An IPExxxVDY family protein from Robertkochia: substitutions in a minibinder

Target sequence: MTVYKLTDDFFDDSYALIAIHSSLDSYRLAYFLNGLLGLQLHRPRKDLVLYDRVTFETYQAYEKRSDLQWHLVANKASVVQKSREVVPDMFGGPVAERTYYVLPEYPKVDHLLKIDDGEGGMPPVLDILKKIKHLPGLITAYEVDTDRLKSKDNLIFLANA

Starting binder sequence: DLSAFLEALRFAGPAEAIRKLKHAMDQIIKEPPPSKDPEEQERVLRELDRLYEEIAELRRQQQ

Co-folded model of the target and the binder:
């Protein structure tokens, strides 16, 4: 008798994803997005953790009227790695940095804005993009096609929905 | 009053100070929509910058 694994394939990805190219630090971006979008983006209890121990700066908000869950996440995190480890008489060699990505296939993206459709309608991405175009220091912003992401599993770990 | 807040944090441990700094930043970021007044926006952003730099300094000390 064959044992079938039941997978819960009934949940479509019902979120929209916006890539943001901007020189703003995450806290400045959250500040302006709150003003432009009428949100209360704030720091979660824990940032997104990927690659076992790499944290990516995150802000989140729940918009009760539309039942939308918002996440702003930095796409890059740099981790300092020691270049040597074994010899006590080592020189203080240069410190190596390694950059990790939430979406490695989009390495030039600075931040991602994820909008989860709870039990409401589709997120109004075009209206959101029109408002985001007023961000100070914006280079560009656009919707990412989530059906074609190779790294979409990295976004599952954005907190608590 | 920001200076007084930062001065009080000198007596907290680094982890507690970082938590309080992040909380203060969140309160500023979450407040009602930012003023259209450029001077007020700039003042708010300077406060955020100062809090952010304090977190960065504490993290350097915790190596």
């Amino acid at each position: 008798m064959t044992v079938y694994k039941l997978t819960d394939d009934f949940f479509d990805d019902s979120y929209a994803l916006i890539a943001i190219h901007s020189s703003l630090d995450s806290y400045r971006l959250a500040y302006f997005l709150n003003g432009l979008l009428g949100l209360q983006l704030h720091r979660p209890r824990k940032d997104l953790v990927l690659y076992d121990r790499v944290t990516f700066e995150t802000y989140q908000a729940y918009e009760k009227r539309s039942d939308l869950q918002w996440h702003l996440v930095a796409n890059k995190a740099s981790v300092v790695q020691k270049s040597r480890e074994v010899v006590p008489d080592m020189f203080g060699g240069p410190v190596a940095e390694r950059t990790y990505y939430v979406l490695p296939e989009y390495p030039k993206v600075d931040h991602l804005l994820k909008i989860d459709d709870g039990e409401g309608g589709m997120p109004p991405v075009l209206d959101i993009l029109k408002k985001i175009k007023h961000l100070p220091g914006l280079i560009t912003a656009y919707e990412v096609d989530t059906d074609r992401l190779k790294s979409k599993d990295n976004l599952i770990f954005l907190a608590n929905a | 009053d920001l200076s007084a807040f930062l001065e009080a944090l000198r007596f907290a441990g680094p982890a507690e100070a970082i938590r309080k700094l992040k909380h203060a930043m969140d309160q500023i970021i979450k407040e009602p929509p930012p003023s259209k007044d450029p001077e007020e926006q700039e003042r708010v952003l300077r406060e955020l910058d100062r809090l952010y730099e304090e977190i960065a300094e504490l993290r350097r000390q915790q190596q």

All structures here are predicted, and the binding outcomes are computed from them rather than measured.

(1) Given tyrosine 52 to histidine and alanine 56 to arginine, both in the binder's third helix, the model expects greatly improved binding. The smaller His52 ring still lies against target Tyr27, while neither residue at 56 makes a steady contact. Binder Ile29 gains target Tyr31, and binder Lys30 loses target Gln40. Neither substitution can be credited alone, and both enter the baseline.

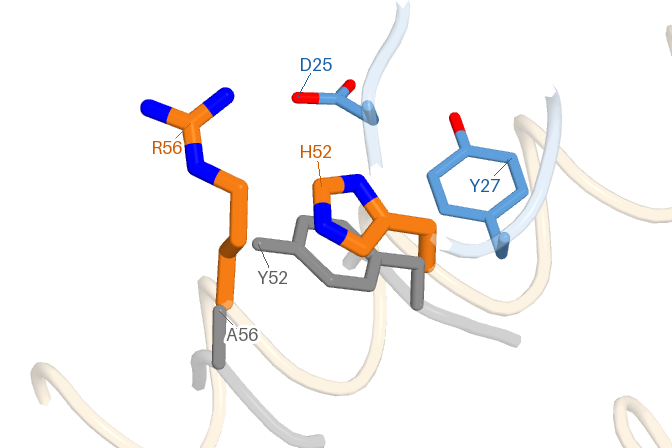
Tyrosine 52 to histidine and alanine 56 to arginine, with old side chains in gray, new ones in orange, and target Asp25 and Tyr27 in blue. Only one of the repeated predictions is pictured each time, with dashes for its possible hydrogen bonds; some don't hold up in repeat predictions, and the text doesn't count them.

(2) With alanine 24 to glutamate in the second helix, the predicted grip on the target neither tightens nor loosens appreciably. Neither side chain has a steady target contact, which probably explains why the added charge is tolerated, although binder Ile29 loses touch with target Tyr31. The baseline stands.

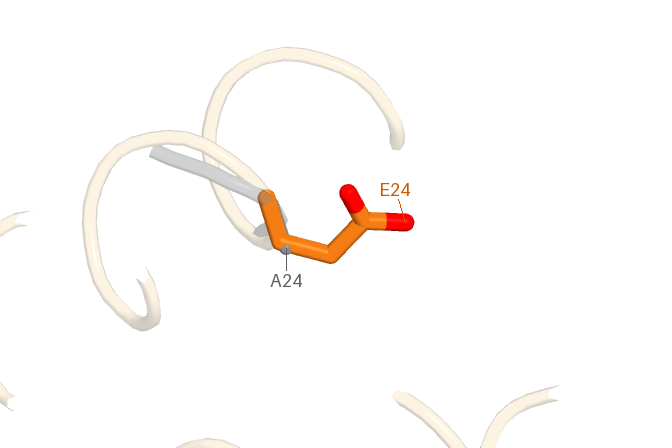
Alanine 24 to glutamate, with no target residue near enough to draw.

(3) Modeling suggests that, upon changing leucine 48 to isoleucine and histidine 52 to glutamate, the binder loses much of its affinity. In the baseline, both residues rest on target Tyr27, and Leu48 also meets target Tyr31. The variant cannot be placed reliably and is discarded. Branching near the helical backbone or a charge beside an aromatic ring could each disturb the fit.

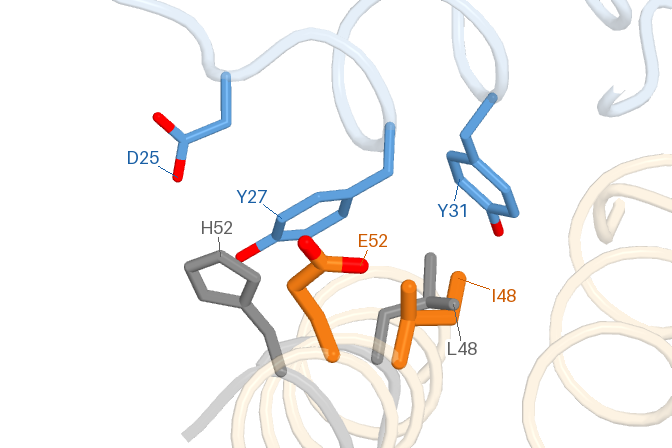
Leucine 48 to isoleucine and histidine 52 to glutamate, with target Asp25, Tyr27 and Tyr31.

(4) Given aspartate 26 to glutamine in the second helix, the model expects sharply diminished binding. Both side chains lie against target His42 and Arg43 and hydrogen-bond to the Arg43 backbone, so the contacts do not explain the loss. The longer glutamine may fit this target loop less comfortably. Asp26 stays.

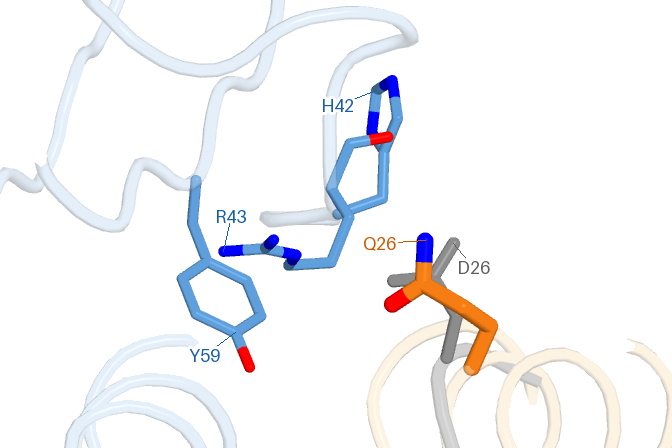
Aspartate 26 to glutamine, with target His42, Arg43 and Tyr59.

(5) The predicted grip of the leucine 45 to aspartate variant loosens drastically. From the third helix, Leu45 nestles among target Arg28, Tyr31 and Phe32; with aspartate, no dependable binding arrangement emerges. The cost of burying a carboxylate against aromatic rings probably outweighs any attraction to the arginine. Leucine is retained.

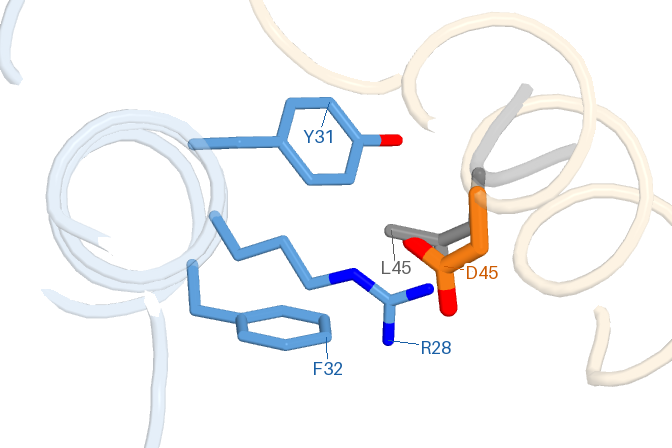
Leucine 45 to aspartate, with target Arg28, Tyr31 and Phe32.

(6) Modeling suggests that, upon changing isoleucine 28 to leucine in the second helix, the binder retains about the same affinity. Both isomers only graze target Tyr31, so their shape likely matters little here. Binder Lys30 regains target Gln40 without evident benefit, and the baseline is unchanged.

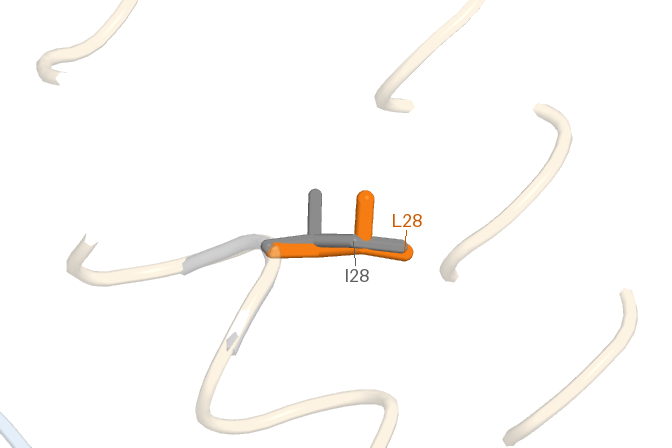
Isoleucine 28 to leucine, with no target residue close enough to show.

(7) Given leucine 48 to isoleucine and aspartate 49 to arginine, the model expects severely diminished binding and finds no reliable placement. In the baseline, third-helix Asp49 hydrogen-bonds to target Tyr27 and forms a salt bridge with target Arg28, which an arginine would likely repel. However, Ile48 also occurs in variant 3 and could contribute to both losses. Neither substitution is kept.

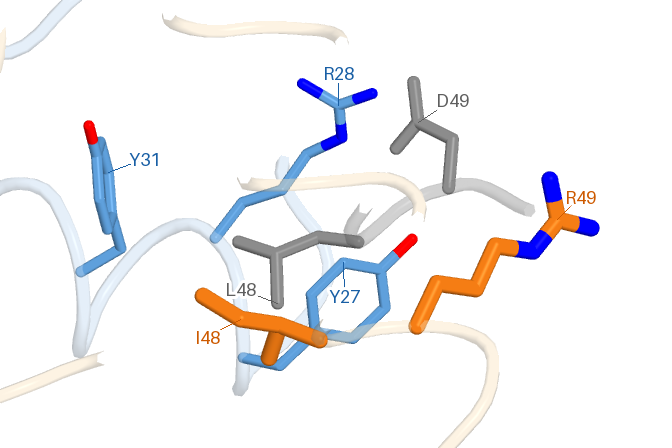
Leucine 48 to isoleucine and aspartate 49 to arginine, with target Tyr27, Arg28 and Tyr31.

(8) The modeled grip of the valine 44 to alanine variant tightens. This third-helix position touches target Tyr31 before and after, so no new contact accounts for the gain. Alanine favors helices more than valine does, and its methyl group may let the ring sit closer. Ala44 joins the baseline.

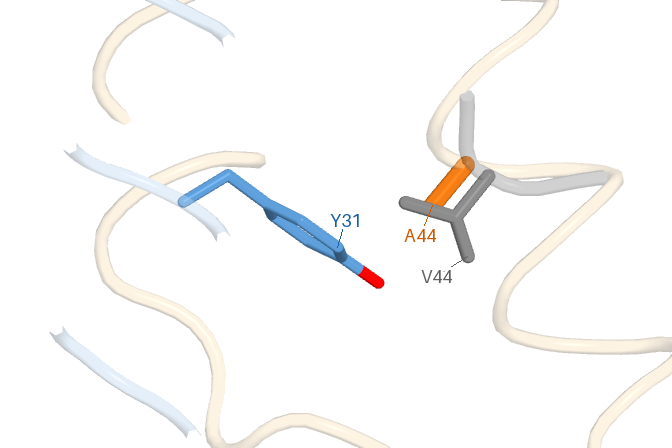
Valine 44 to alanine, with target Tyr31.

(9) Modeling suggests that, upon changing lysine 30 to valine in the second helix, the binder keeps roughly its affinity. Lysine leans on target His42, and valine touches both that residue and target Gln40. The positive charge appears dispensable, but the added contact brings no clear gain, so Lys30 remains.

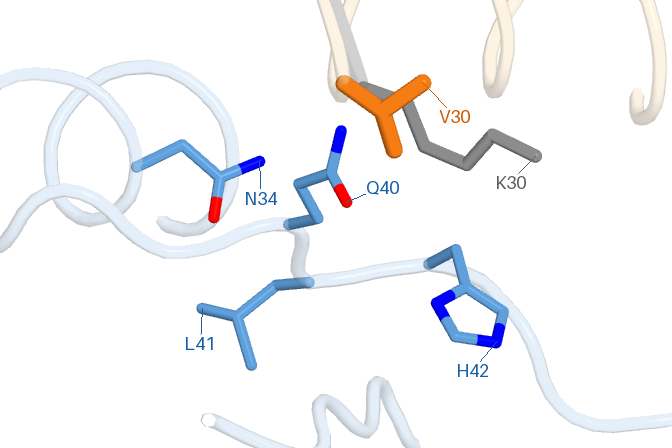
Lysine 30 to valine, with target Asn34, Gln40, Leu41 and His42.

(10) Given alanine 44 to tryptophan and histidine 52 to phenylalanine, the model expects much weaker binding. Trp44 still meets target Tyr31, and Phe52 reaches target Asp25 as well as Tyr27, but binder Ile29 loses Tyr31. Crowding by tryptophan would be consistent with variant 8, although the phenylalanine may also be responsible. The pair is dropped.

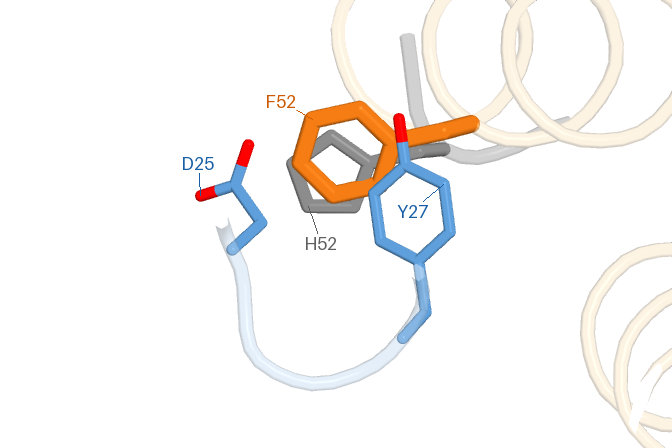
Histidine 52 to phenylalanine, with target Asp25 and Tyr27.

(11) The predicted grip of the aspartate 26 to serine variant is essentially unchanged. Serine gives up target His42 but still touches target Arg43 and hydrogen-bonds to its backbone. A short polar group thus seems sufficient, even without a negative charge. The baseline keeps Asp26.

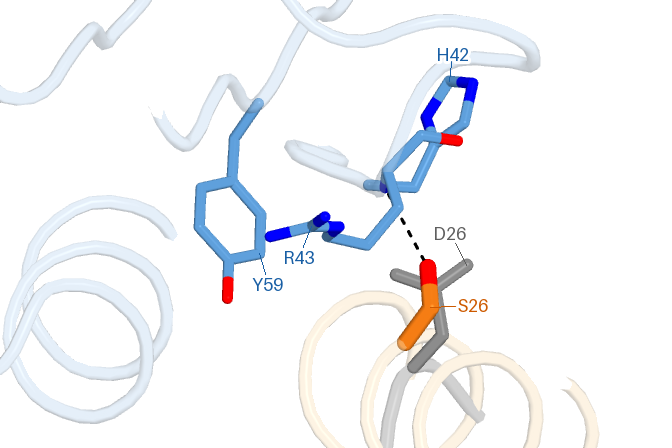
Aspartate 26 to serine, with target His42, Arg43 and Tyr59.

(12) Modeling suggests that, upon changing aspartate 26 to alanine, the binder loses a great deal of affinity. Alanine holds neither target His42 nor Arg43, and binder Lys22 no longer lies near the like-charged Arg43. Because alanine is serine without the hydroxyl, the missing hydrogen bond to the target backbone is the likely cause. The variant is set aside.

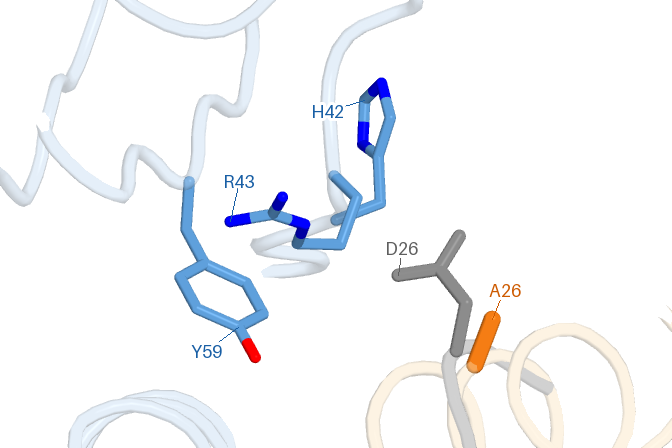
Aspartate 26 to alanine, with target His42, Arg43 and Tyr59.

(13) Given proline 32 to arginine, in the loop between the second and third helices, the model expects improved binding. Proline has no steady target contact, and arginine only brushes target Tyr31. Nearby, however, binder Pro34 now settles onto target Tyr31, Phe32 and Gly35. Removing a rigid proline may free the loop to cover this surface. Arg32 is carried forward.

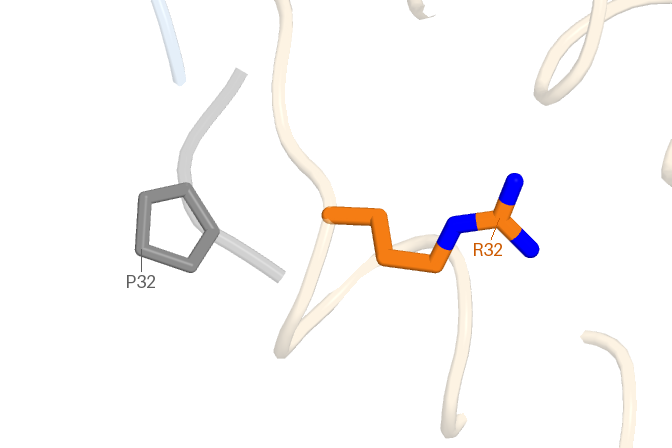
Proline 32 to arginine, with the old binder laid onto the new pose and no target residue near enough to draw.

(14) With arginine 32 to glutamine and leucine 48 to methionine, the computed grip loosens greatly. Gln32 touches target Tyr31 and Asn34 and hydrogen-bonds to the Tyr31 backbone, while Met48 keeps leucine's contacts with target Tyr27 and Tyr31. Binder Pro34, though, leaves target Tyr31 and Phe32. That lost packing may outweigh the new bond, but neither substitution is isolated. The baseline stands.

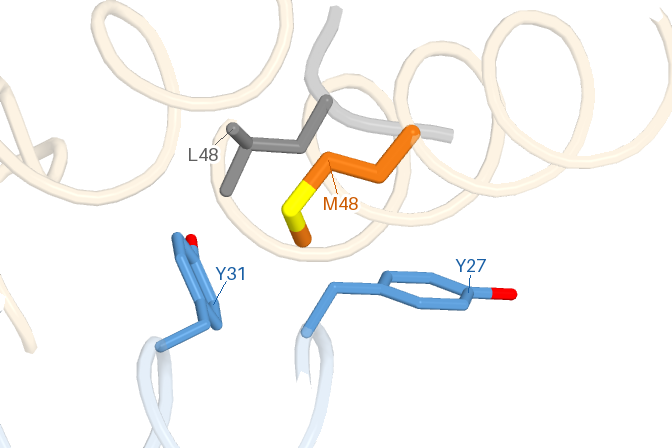
Leucine 48 to methionine, with target Tyr27 and Tyr31.

(15) Modeling suggests that, upon changing methionine 25 to isoleucine and alanine 44 to glycine, the binder loses much of its affinity. Baseline Met25 reaches target Tyr27 from the second helix, and Ala44 touches target Tyr31; the variant's placement is uncertain. Isoleucine is shorter and stiffer than methionine, while glycine removes the contacting methyl and tends to destabilize helices. Either could be the cause, and neither is adopted.

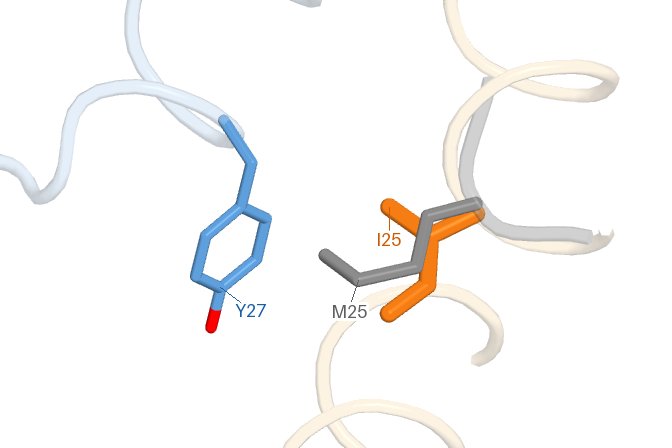
Methionine 25 to isoleucine, with target Tyr27.

(16) Given leucine 2 to valine in the first helix, the model expects virtually unaltered binding. Neither residue makes a steady target contact, so a modest size change here plausibly leaves the interface undisturbed. Leu2 stays.

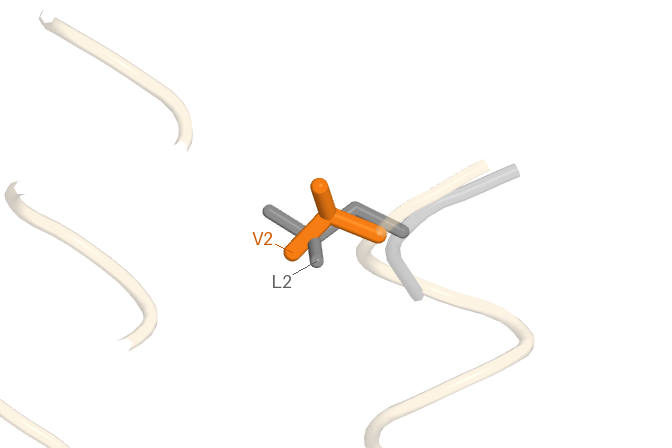
Leucine 2 to valine, with no target residue within drawing range.

(17) With aspartate 26 to serine, now in a baseline containing Arg32, the predicted grip tightens. Serine again keeps the hydrogen bond to the target Arg43 backbone and releases target His42. This time binder Lys22 also lies against Arg43, and binder Lys30 gains target Gln40. The contrast with variant 11 suggests that the benefit depends on the altered binder loop. Ser26 enters the baseline.

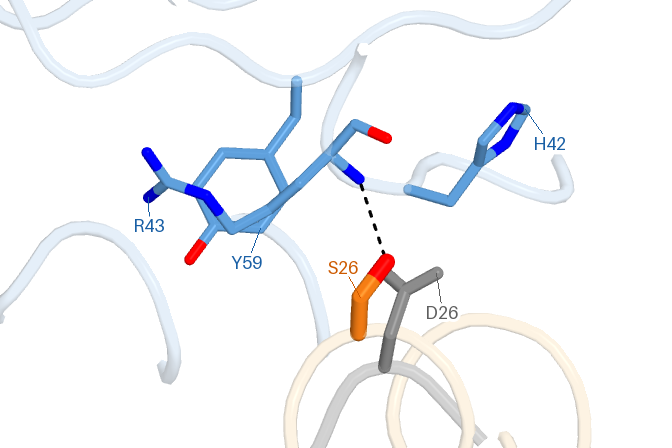
Aspartate 26 to serine, with target His42, Arg43 and Tyr59.

(18) Modeling suggests that, upon changing histidine 52 to leucine, the binder loses affinity. Leucine still contacts target Tyr27, but binder Lys22 no longer rests on target Arg43. A compact polar ring may suit this site, near target Asp25, better than an aliphatic group does. His52 is retained.

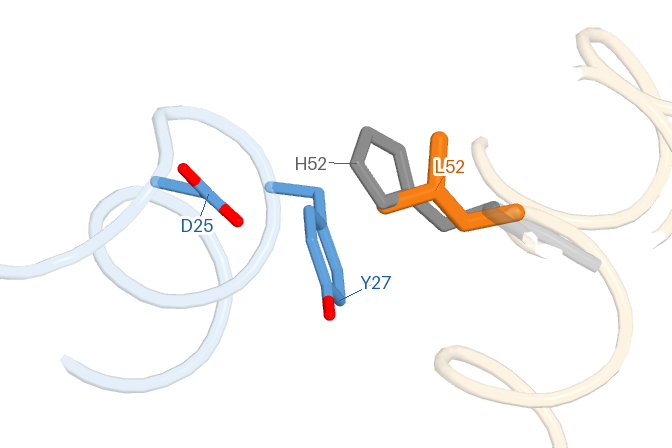
Histidine 52 to leucine, with target Asp25 and Tyr27.

The best design is variant 17, which carries Ser26, Arg32, Ala44, His52 and Arg56. Its interface is modeled with confidence, and it is predicted to bind far better than the starting design.

Final binder sequence: DLSAFLEALRFAGPAEAIRKLKHAMSQIIKERPPSKDPEEQERALRELDRLHEEIRELRRQQQ

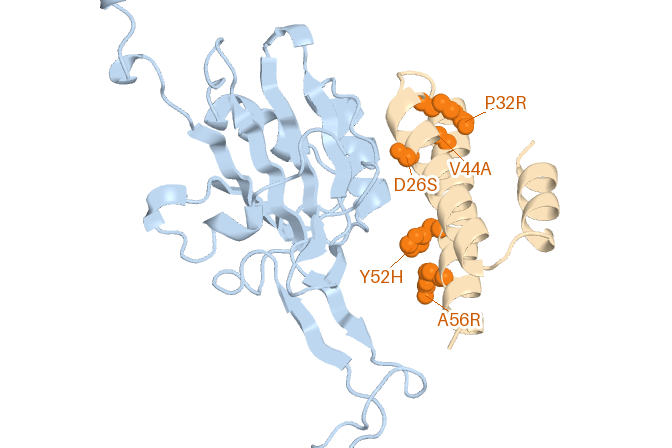
The whole final complex, with the target in pale blue, the binder in pale orange and side chains that differ from the start as orange spheres.

The predictions favor a binder that covers target Tyr27, Tyr31 and Phe32 with closely fitted nonpolar side chains. Binder Met25, Ile29, Leu45 and Leu48 supply most of this surface, with Ile29 also hydrogen-bonding through its backbone to target Asn34. Alanine is preferred to valine at binder position 44, histidine to leucine at 52, and arginine to proline at 32, apparently because binder Pro34 can then join the interface. Among polar contacts, the predictions favor keeping binder Asp49 paired with target Arg28 and Tyr27, and a short hydrogen-bonding residue at binder position 26, serine in the final context, facing the target Arg43 backbone.

They disfavor aspartate at binder position 45 and both glutamine and alanine at 26. Ile25, Gln32, Trp44, Gly44, Ile48, Met48, Arg49, Glu52 and Phe52 in the binder also warrant caution, although each is predicted to weaken binding only as part of a pair. Binder positions 2, 24, 28 and 30 tolerate the substitutions tried, with no clear predicted gain.